Designing a minibinder against an archaeal ATPase

A tyrosine on the target's last helix was the landmark of this site, with side chains from two helices of the starting binder gathered around it. The target was an archaeal ATPase, possibly a single domain of it, and the binder had 64 residues in three helices.

Target sequence: MKIITVGSRQFVTSFRLAGVQGVITTPDKALGEIKRLSDDPEVGLVLVSDDISEPINDQLTALRAEKSTLVFALPSAGATKTDVDYRAMLKKILGV

Starting binder: SKRREEAVKSVIKVMKRIKKSGLSKSDKRYHLQAFSEVLVQILKEGDFPPEIVEEVLDVLDQLQ

In silico complex, binder last:
């Protein structure tokens, strides 16, 4: 399955350098692009920059309820969370 | 669901590719942390077989 990014030019081009394809868009066009991607059977995961997703959060919540495609928002800024132990976090969340 | 399990496996594959890539250390760290957060969110929002959970925990340990 494919992982596709949707967001600002900076967000998308950063992920393209990491080998992840994407769609550069604006908040007013983003919902249409995300709906199109969610209808593509090859696309299983859509990662949206939060500057694009924030104005349309309610519509994205409705879309997530209708579609099997996973849609997540990520921070658009390049700030690294250097102190996060994701393994320990996941263990606590899942109780393992 | 099978589709969510496939998403987890695809993310792990991308993370392993990024680790072995020619990207700078800071670029690798940024993208690996972003995908680590994605894995946590996927597993938080669904039920997965124990073998999938263990695969995720292993990659989070190996690629931090």
């Amino acid at each position: 399955m494919k992982i596709i990014t949707v967001g600002s030019r900076q967000f998308v081009t950063s992920f393209r350098l990491a080998g992840v394809q994407g769609v550069i868009t604006t908040p007013d066009k983003a919902l249409g692009e995300i709906k199109r991607l969610s209808d593509d059977p090859e696309v299983g995961l859509v990662l949206v920059s939060d500057d694009i997703s924030e104005p349309i959060n309610d519509q994205l919540t409705a879309l997530r309820a209708e579609k099997s495609t996973l849609v997540f928002a990520l921070p658009s800024a390049g700030a690294t969370k250097t102190d996060v132990d994701y393994r320990a976090m996941l263990k606590k969340i899942l109780g393992v | 669901s099978k589709r969510r399990e496939e998403a987890v496996k695809s993310v792990i594959k991308v993370m392993k590719r990024i680790k072995k890539s020619g990207l700078s250390k800071s670029d690798k760290r940024y993208h690996l942390q972003a995908f680590s957060e994605v894995l946590v969110q996927i597993l938080k929002e669904g039920d997965f077989p124990p073998e999938i959970v263990e695969e995720v925990l292993d990659v989070l340990d190996q690629l931090q």

Nothing was measured: all structures and outcomes here were computed. Each mutant was built on the best design so far, and its substitutions were carried forward only where stated.

Mutant 1. V38A + L43D changed binder helix 2, where V38 rested on target L47 and L74, and L43 on target L90. The target was predicted to be bound far worse than by the starting design. A38 hardly reached its partners, and D43 only grazed target I93. Shrinking one hydrophobic side chain and charging another probably both hurt, though their shares were unclear.

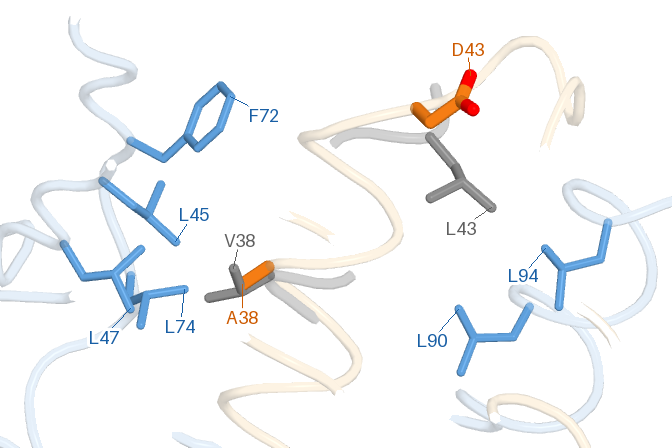
V38A + L43D near target L47, L74 and L90, with old side chains gray, new ones orange and target residues blue. Each close-up shows one of several predicted models, with close polar atoms joined by dashes; the description keeps to bonds found in a majority of the models.

Mutant 2. S10A + I42L altered a helix 1 serine lying against target M1 and a helix 2 isoleucine against target L70 and F72. The modelled interface was plausibly as stable as before. A10 met target I3 instead, and L42 kept only target F72, suggesting that the lost contacts were minor or compensated.

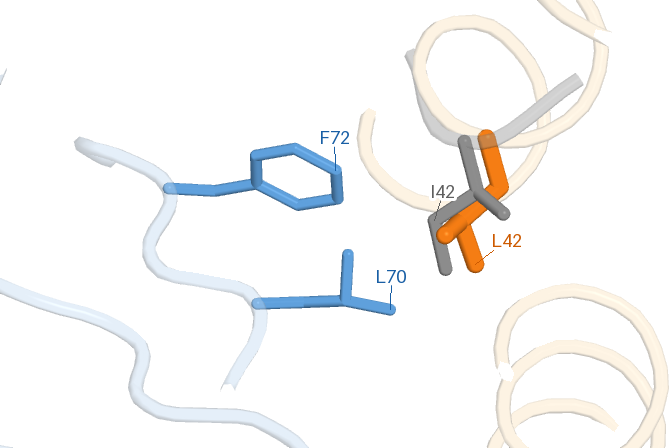
I42L beside target L70 and F72.

Mutant 3. R17T + S36T replaced a helix 1 arginine, hydrogen-bonded to the target backbone at A18 and G19, and a helix 2 serine touching target Y86. This mutant was expected to bind like the starting design. T17 lost contact, while T36 stayed on the tyrosine. New hydrogen bonds from binder E37 and Q41 may have offset the loss.

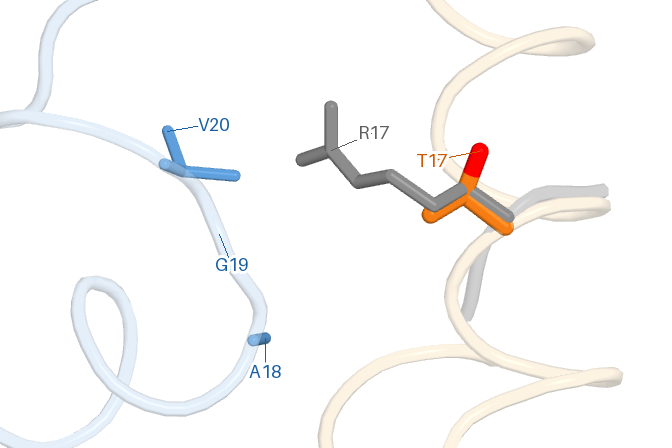
R17T beside target A18, G19 and V20.

Mutant 4. E37P + Q41I changed helix 2 residues resting on target Y86 and F72, respectively. The target was predicted to be held about as well as before. Both new residues kept those partners, although binder V38 lost its packing. Proline usually strains a helix, but no net cost was apparent.

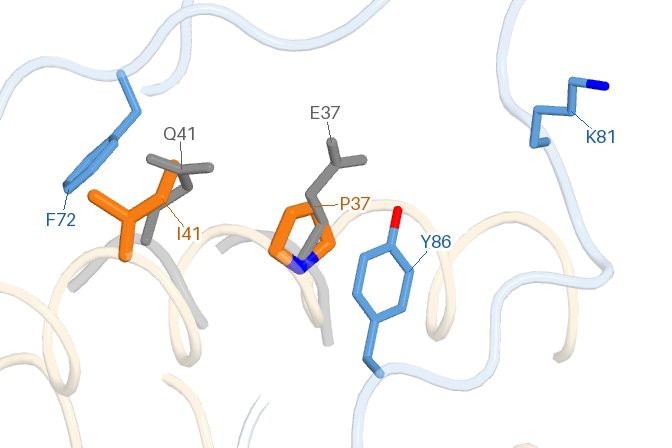
E37P + Q41I with target F72, K81 and Y86.

Mutant 5. S10A + V56A shortened the serine beside target M1 and a helix 3 valine on target L90. The computed interface seemed about equally stable. A10 touched target M1 and I3, while A56 largely withdrew from the leucine, so the valine's contribution was probably small.

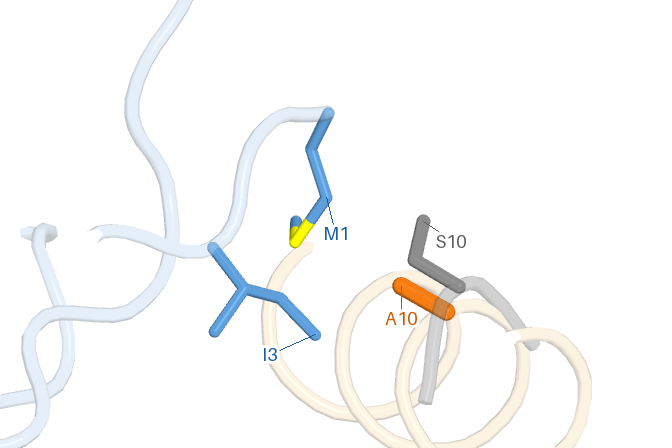
S10A beside target M1 and I3.

Mutant 6. A34E + E37Y enlarged two helix 2 residues: A34 skimmed target F15 and L74, and E37 lay against target Y86. Predicted binding resembled that of the starting design. E34 settled on target F15, and Y37 spanned target L74 and Y86. Placing a charge beside hydrophobic residues may have cancelled any benefit of the added packing.

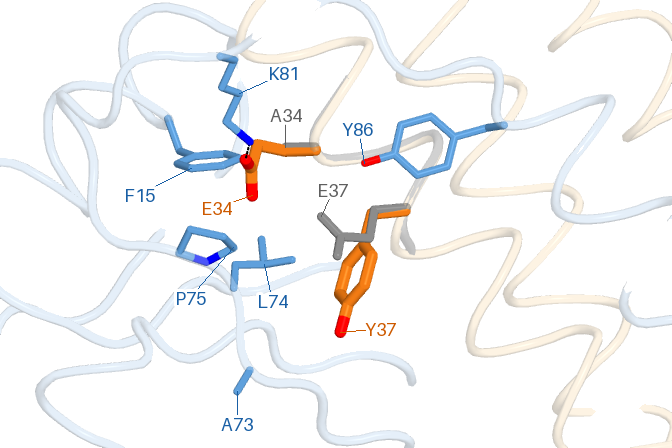
A34E + E37Y among target F15, L74 and Y86.

Mutant 7. S10Q + R29K replaced the serine on target M1 and a helix 2 arginine that brushed target T82. The target was expected to be bound about as well as before. Q10 reached target M1 and I3, and K29 formed a salt bridge with target D83. Such bridges compete with water, perhaps explaining the lack of gain.

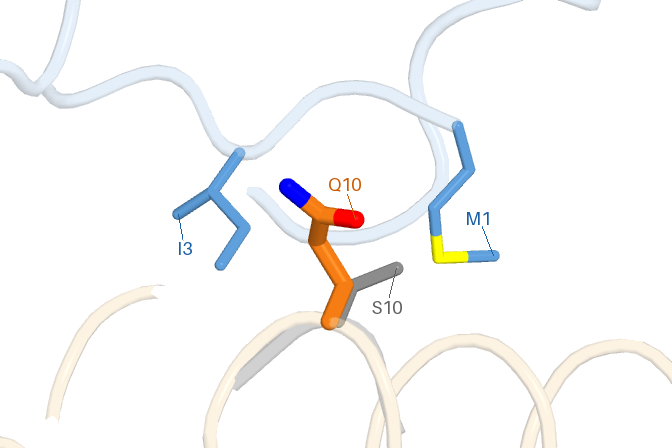
S10Q beside target M1 and I3.

Mutant 8. E6K + A34N reversed a helix 1 charge next to target M1 and enlarged the alanine that skimmed target F15 and L74. The modelled interface was plausibly more stable, making this the best design so far. K6 stayed on the methionine, N34 packed against both hydrophobic residues, and binder R3 and S10 gained hydrogen bonds. Filling the space at position 34 without a charge may have helped, but neither substitution was tested alone.

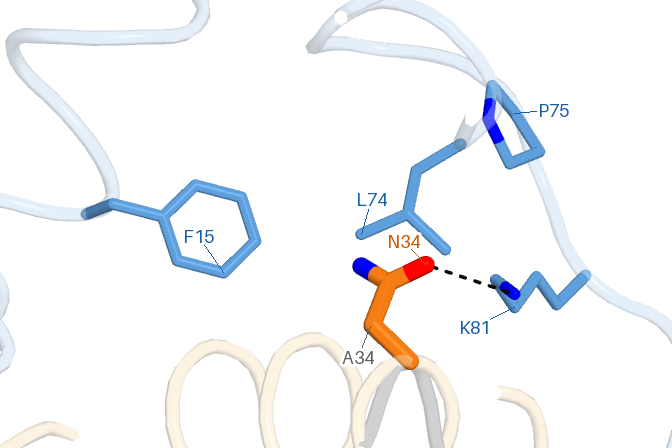
A34N with target F15, L74, P75 and K81.

Mutant 9. R4L + F35V changed a helix 1 arginine on target L70 and a helix 2 phenylalanine nestled among target F15, V20 and L47. This mutant was predicted to bind far worse than mutant 8. L4 retained its partner, but V35 only grazed target F15, and binder R3 rearranged its hydrogen bonds. The likeliest cause was the hydrophobic space vacated by the ring.

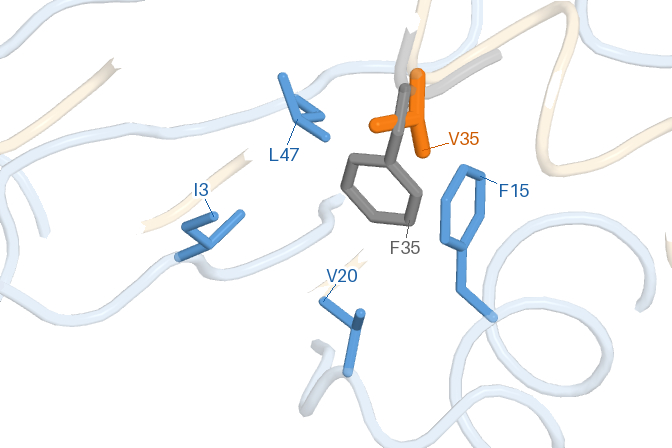
F35V among target I3, F15, V20 and L47.

Mutant 10. Y30W + E45F replaced a helix 2 tyrosine loosely touching target S14, F15 and the P75 to G78 loop, and a loop glutamate on target F72. The target was predicted to be bound as well as by mutant 8. W30 reached target A79 and F45 shifted to target L70, apparently relocating contacts without improving on them.

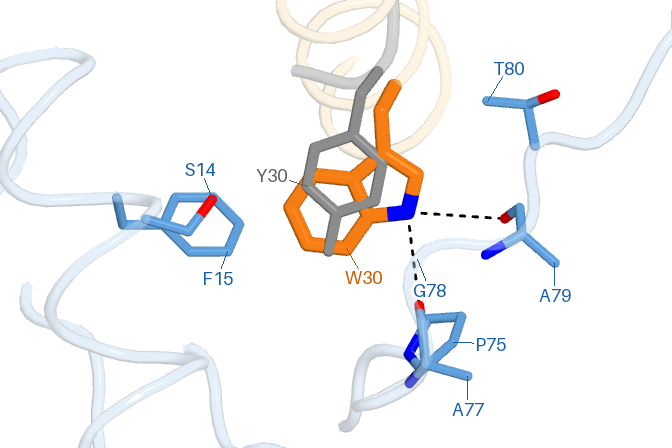
Y30W near target S14, F15, P75 and A79.

Mutant 11. R17E + L43N altered the arginine bonded to the target backbone at G19 and the leucine on target L90. The computed interface was plausibly less stable. E17 made no lasting contact, while N43 still touched the leucine. Since mutant 3 tolerated losing the arginine, polarity at position 43 was the likelier problem, although the new negative charge could also have mattered.

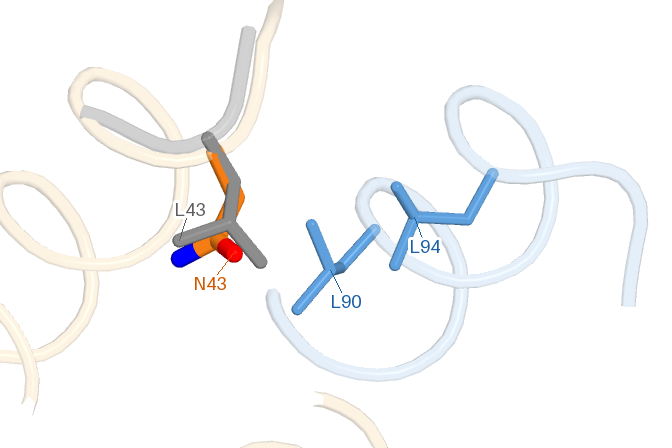
L43N beside target L90 and L94.

Mutant 12. R3H + V40F changed a helix 1 arginine hydrogen-bonded to target P41, V43, S68 and T69, and a helix 2 valine on target Y86, M89 and L90. The mutant was predicted to bind better than mutant 8 and became the best design so far. H3 packed against target M1, G44, S68 and L70, bonding to the backbone of G44 and S68. F40 kept the valine's partners and added target I93. Either ring, or both, may have improved the fit.

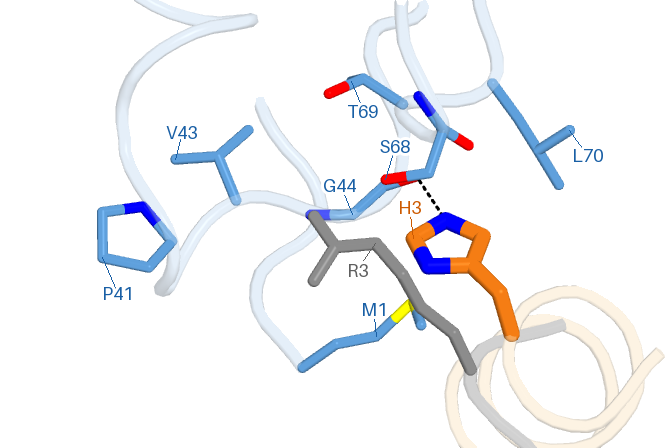
R3H among target M1, G44, S68 and L70.

Mutant 13. N34M + Q62E replaced the asparagine, then resting on target L74, and a helix 3 glutamine with no lasting target contact. The target was expected to be held as well as by mutant 12. M34 lay against target F15 and P75, and E62 remained uninvolved. Position 34 seemed to accept different uncharged side chains larger than alanine.

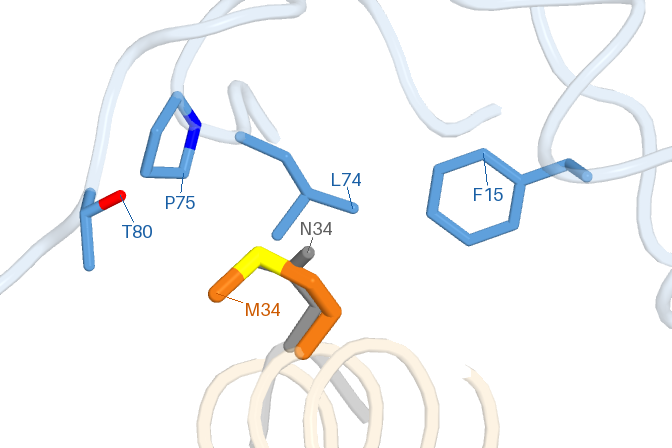
N34M with target F15, L74, P75 and T80.

Mutant 14. R17Q + V56A changed the arginine bonded to target G19 and the valine that now only brushed target L90. The modelled interface was plausibly as stable as before. Neither new residue held a target contact, supporting the inference from mutants 3 and 5 that both original side chains were dispensable.

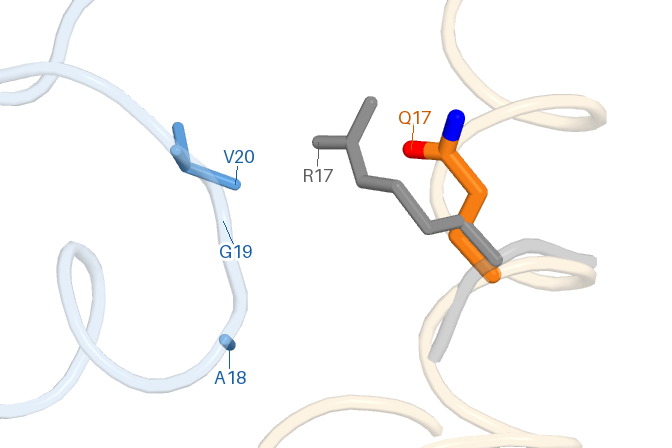
R17Q beside target A18, G19 and V20.

Mutant 15. L60R + D61E altered helix 3, where L60 lay on target Y86 and R87, and D61 formed a salt bridge with that arginine. The mutant was predicted to bind worse than mutant 12. R60 kept only the tyrosine, and E61 lost contact. A positive charge beside target R87, the broken bridge, or both could have been responsible.

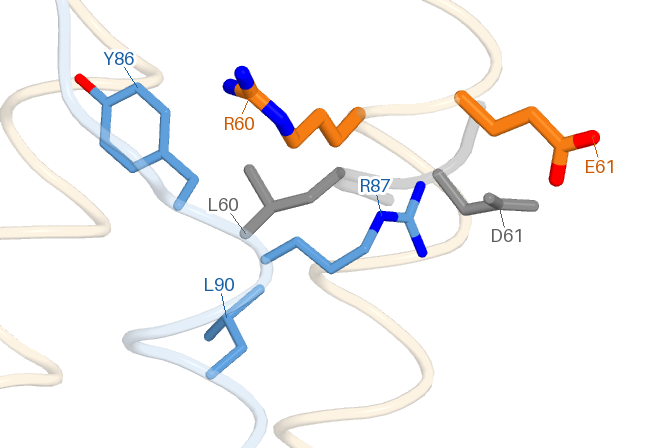
L60R + D61E with target Y86, R87 and L90.

Mutant 16. H31N + L57F replaced a helix 2 histidine, which hydrogen-bonded to target S14 and also touched target F15 and A18, and a helix 3 leucine on target K91. The target was predicted to be bound better than by mutant 12, so this became the best design so far. N31 kept a bond to the serine's backbone and contact with the alanine, while F57 spread across target R87, L90, K91, L94 and V96. That broader packing was a plausible cause, though it was not isolated.

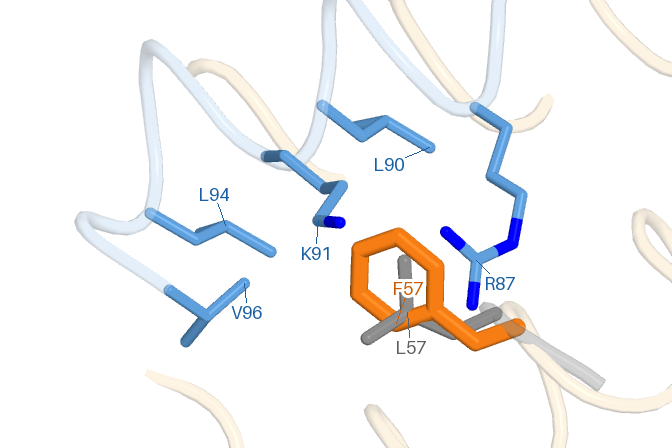
L57F among target R87, L90, K91, L94 and V96.

Mutant 17. R29K + N31L changed an arginine now salt-bridged to target D83 and the asparagine beside target S14 and A18. The computed interface appeared about as stable as that of mutant 16. K29 touched target T82, and L31 lay on target F15 and A18. Added packing may have compensated for the lost polar bonds.

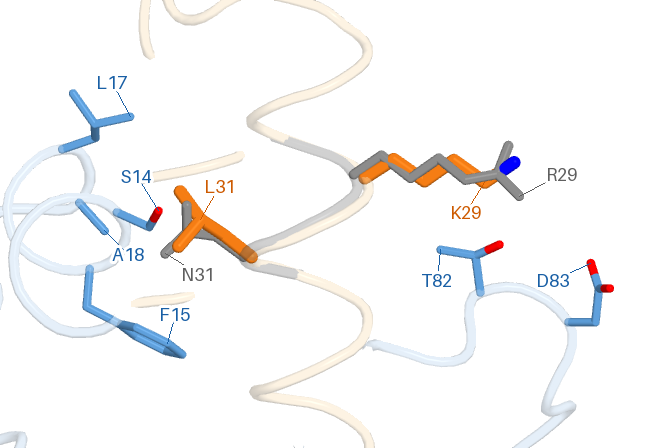
R29K + N31L near target S14, F15, A18, T82 and D83.

Mutant 18. V11I + L63I altered a helix 1 valine that grazed target I3 and L45, and a helix 3 leucine without a lasting target contact. The binder was expected to bind like mutant 16. I11 settled against target L45, and I63 stayed uninvolved. One extra carbon probably buried too little surface to matter.

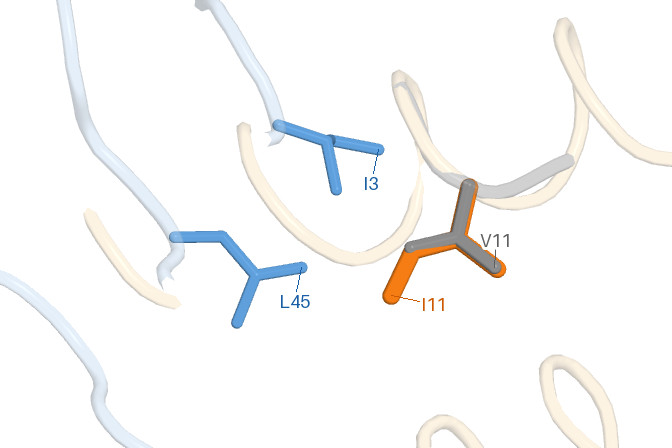
V11I beside target I3 and L45.

The best design overall was mutant 16, carrying R3H + E6K + H31N + A34N + V40F + L57F. It was predicted to bind far better than the starting design, and its interface was modelled with confidence.

Final binder: SKHREKAVKSVIKVMKRIKKSGLSKSDKRYNLQNFSEVLFQILKEGDFPPEIVEEVFDVLDQLQ

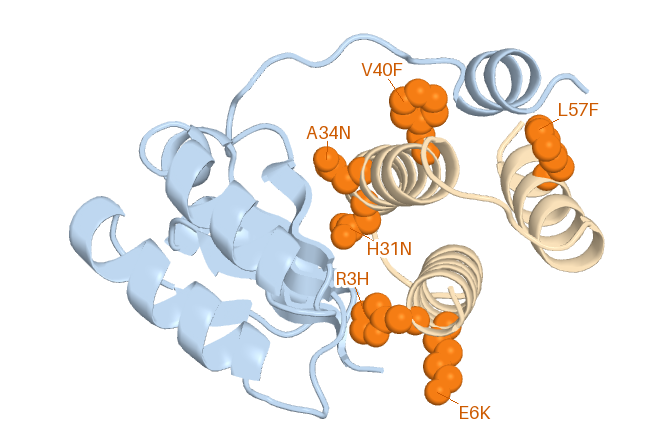
The final complex, with the target pale blue, the binder pale orange and side chains that differ from the start as orange spheres.

The predictions favored aromatic side chains on two hydrophobic regions of the target. Binder F35 sat among target F15, V20 and L47, supported by binder V38, while binder F40 and F57 covered the target's last helix from Y86 onward. The favored design also had histidine at binder position 3, combining packing with backbone hydrogen bonds, an uncharged residue larger than alanine at 34, leucine at 43, and L60 and D61 facing target R87. Because substitutions came in pairs, these individual preferences remained inferences.

Binder positions 10, 29, 37 and 56 tolerated change, as did position 17 with neutral replacements, and extra contacts alone did not ensure a gain. The predictions argued against shrinking binder F35 or V38, putting a polar or charged residue at 43, and placing arginine at 60 together with glutamate at 61.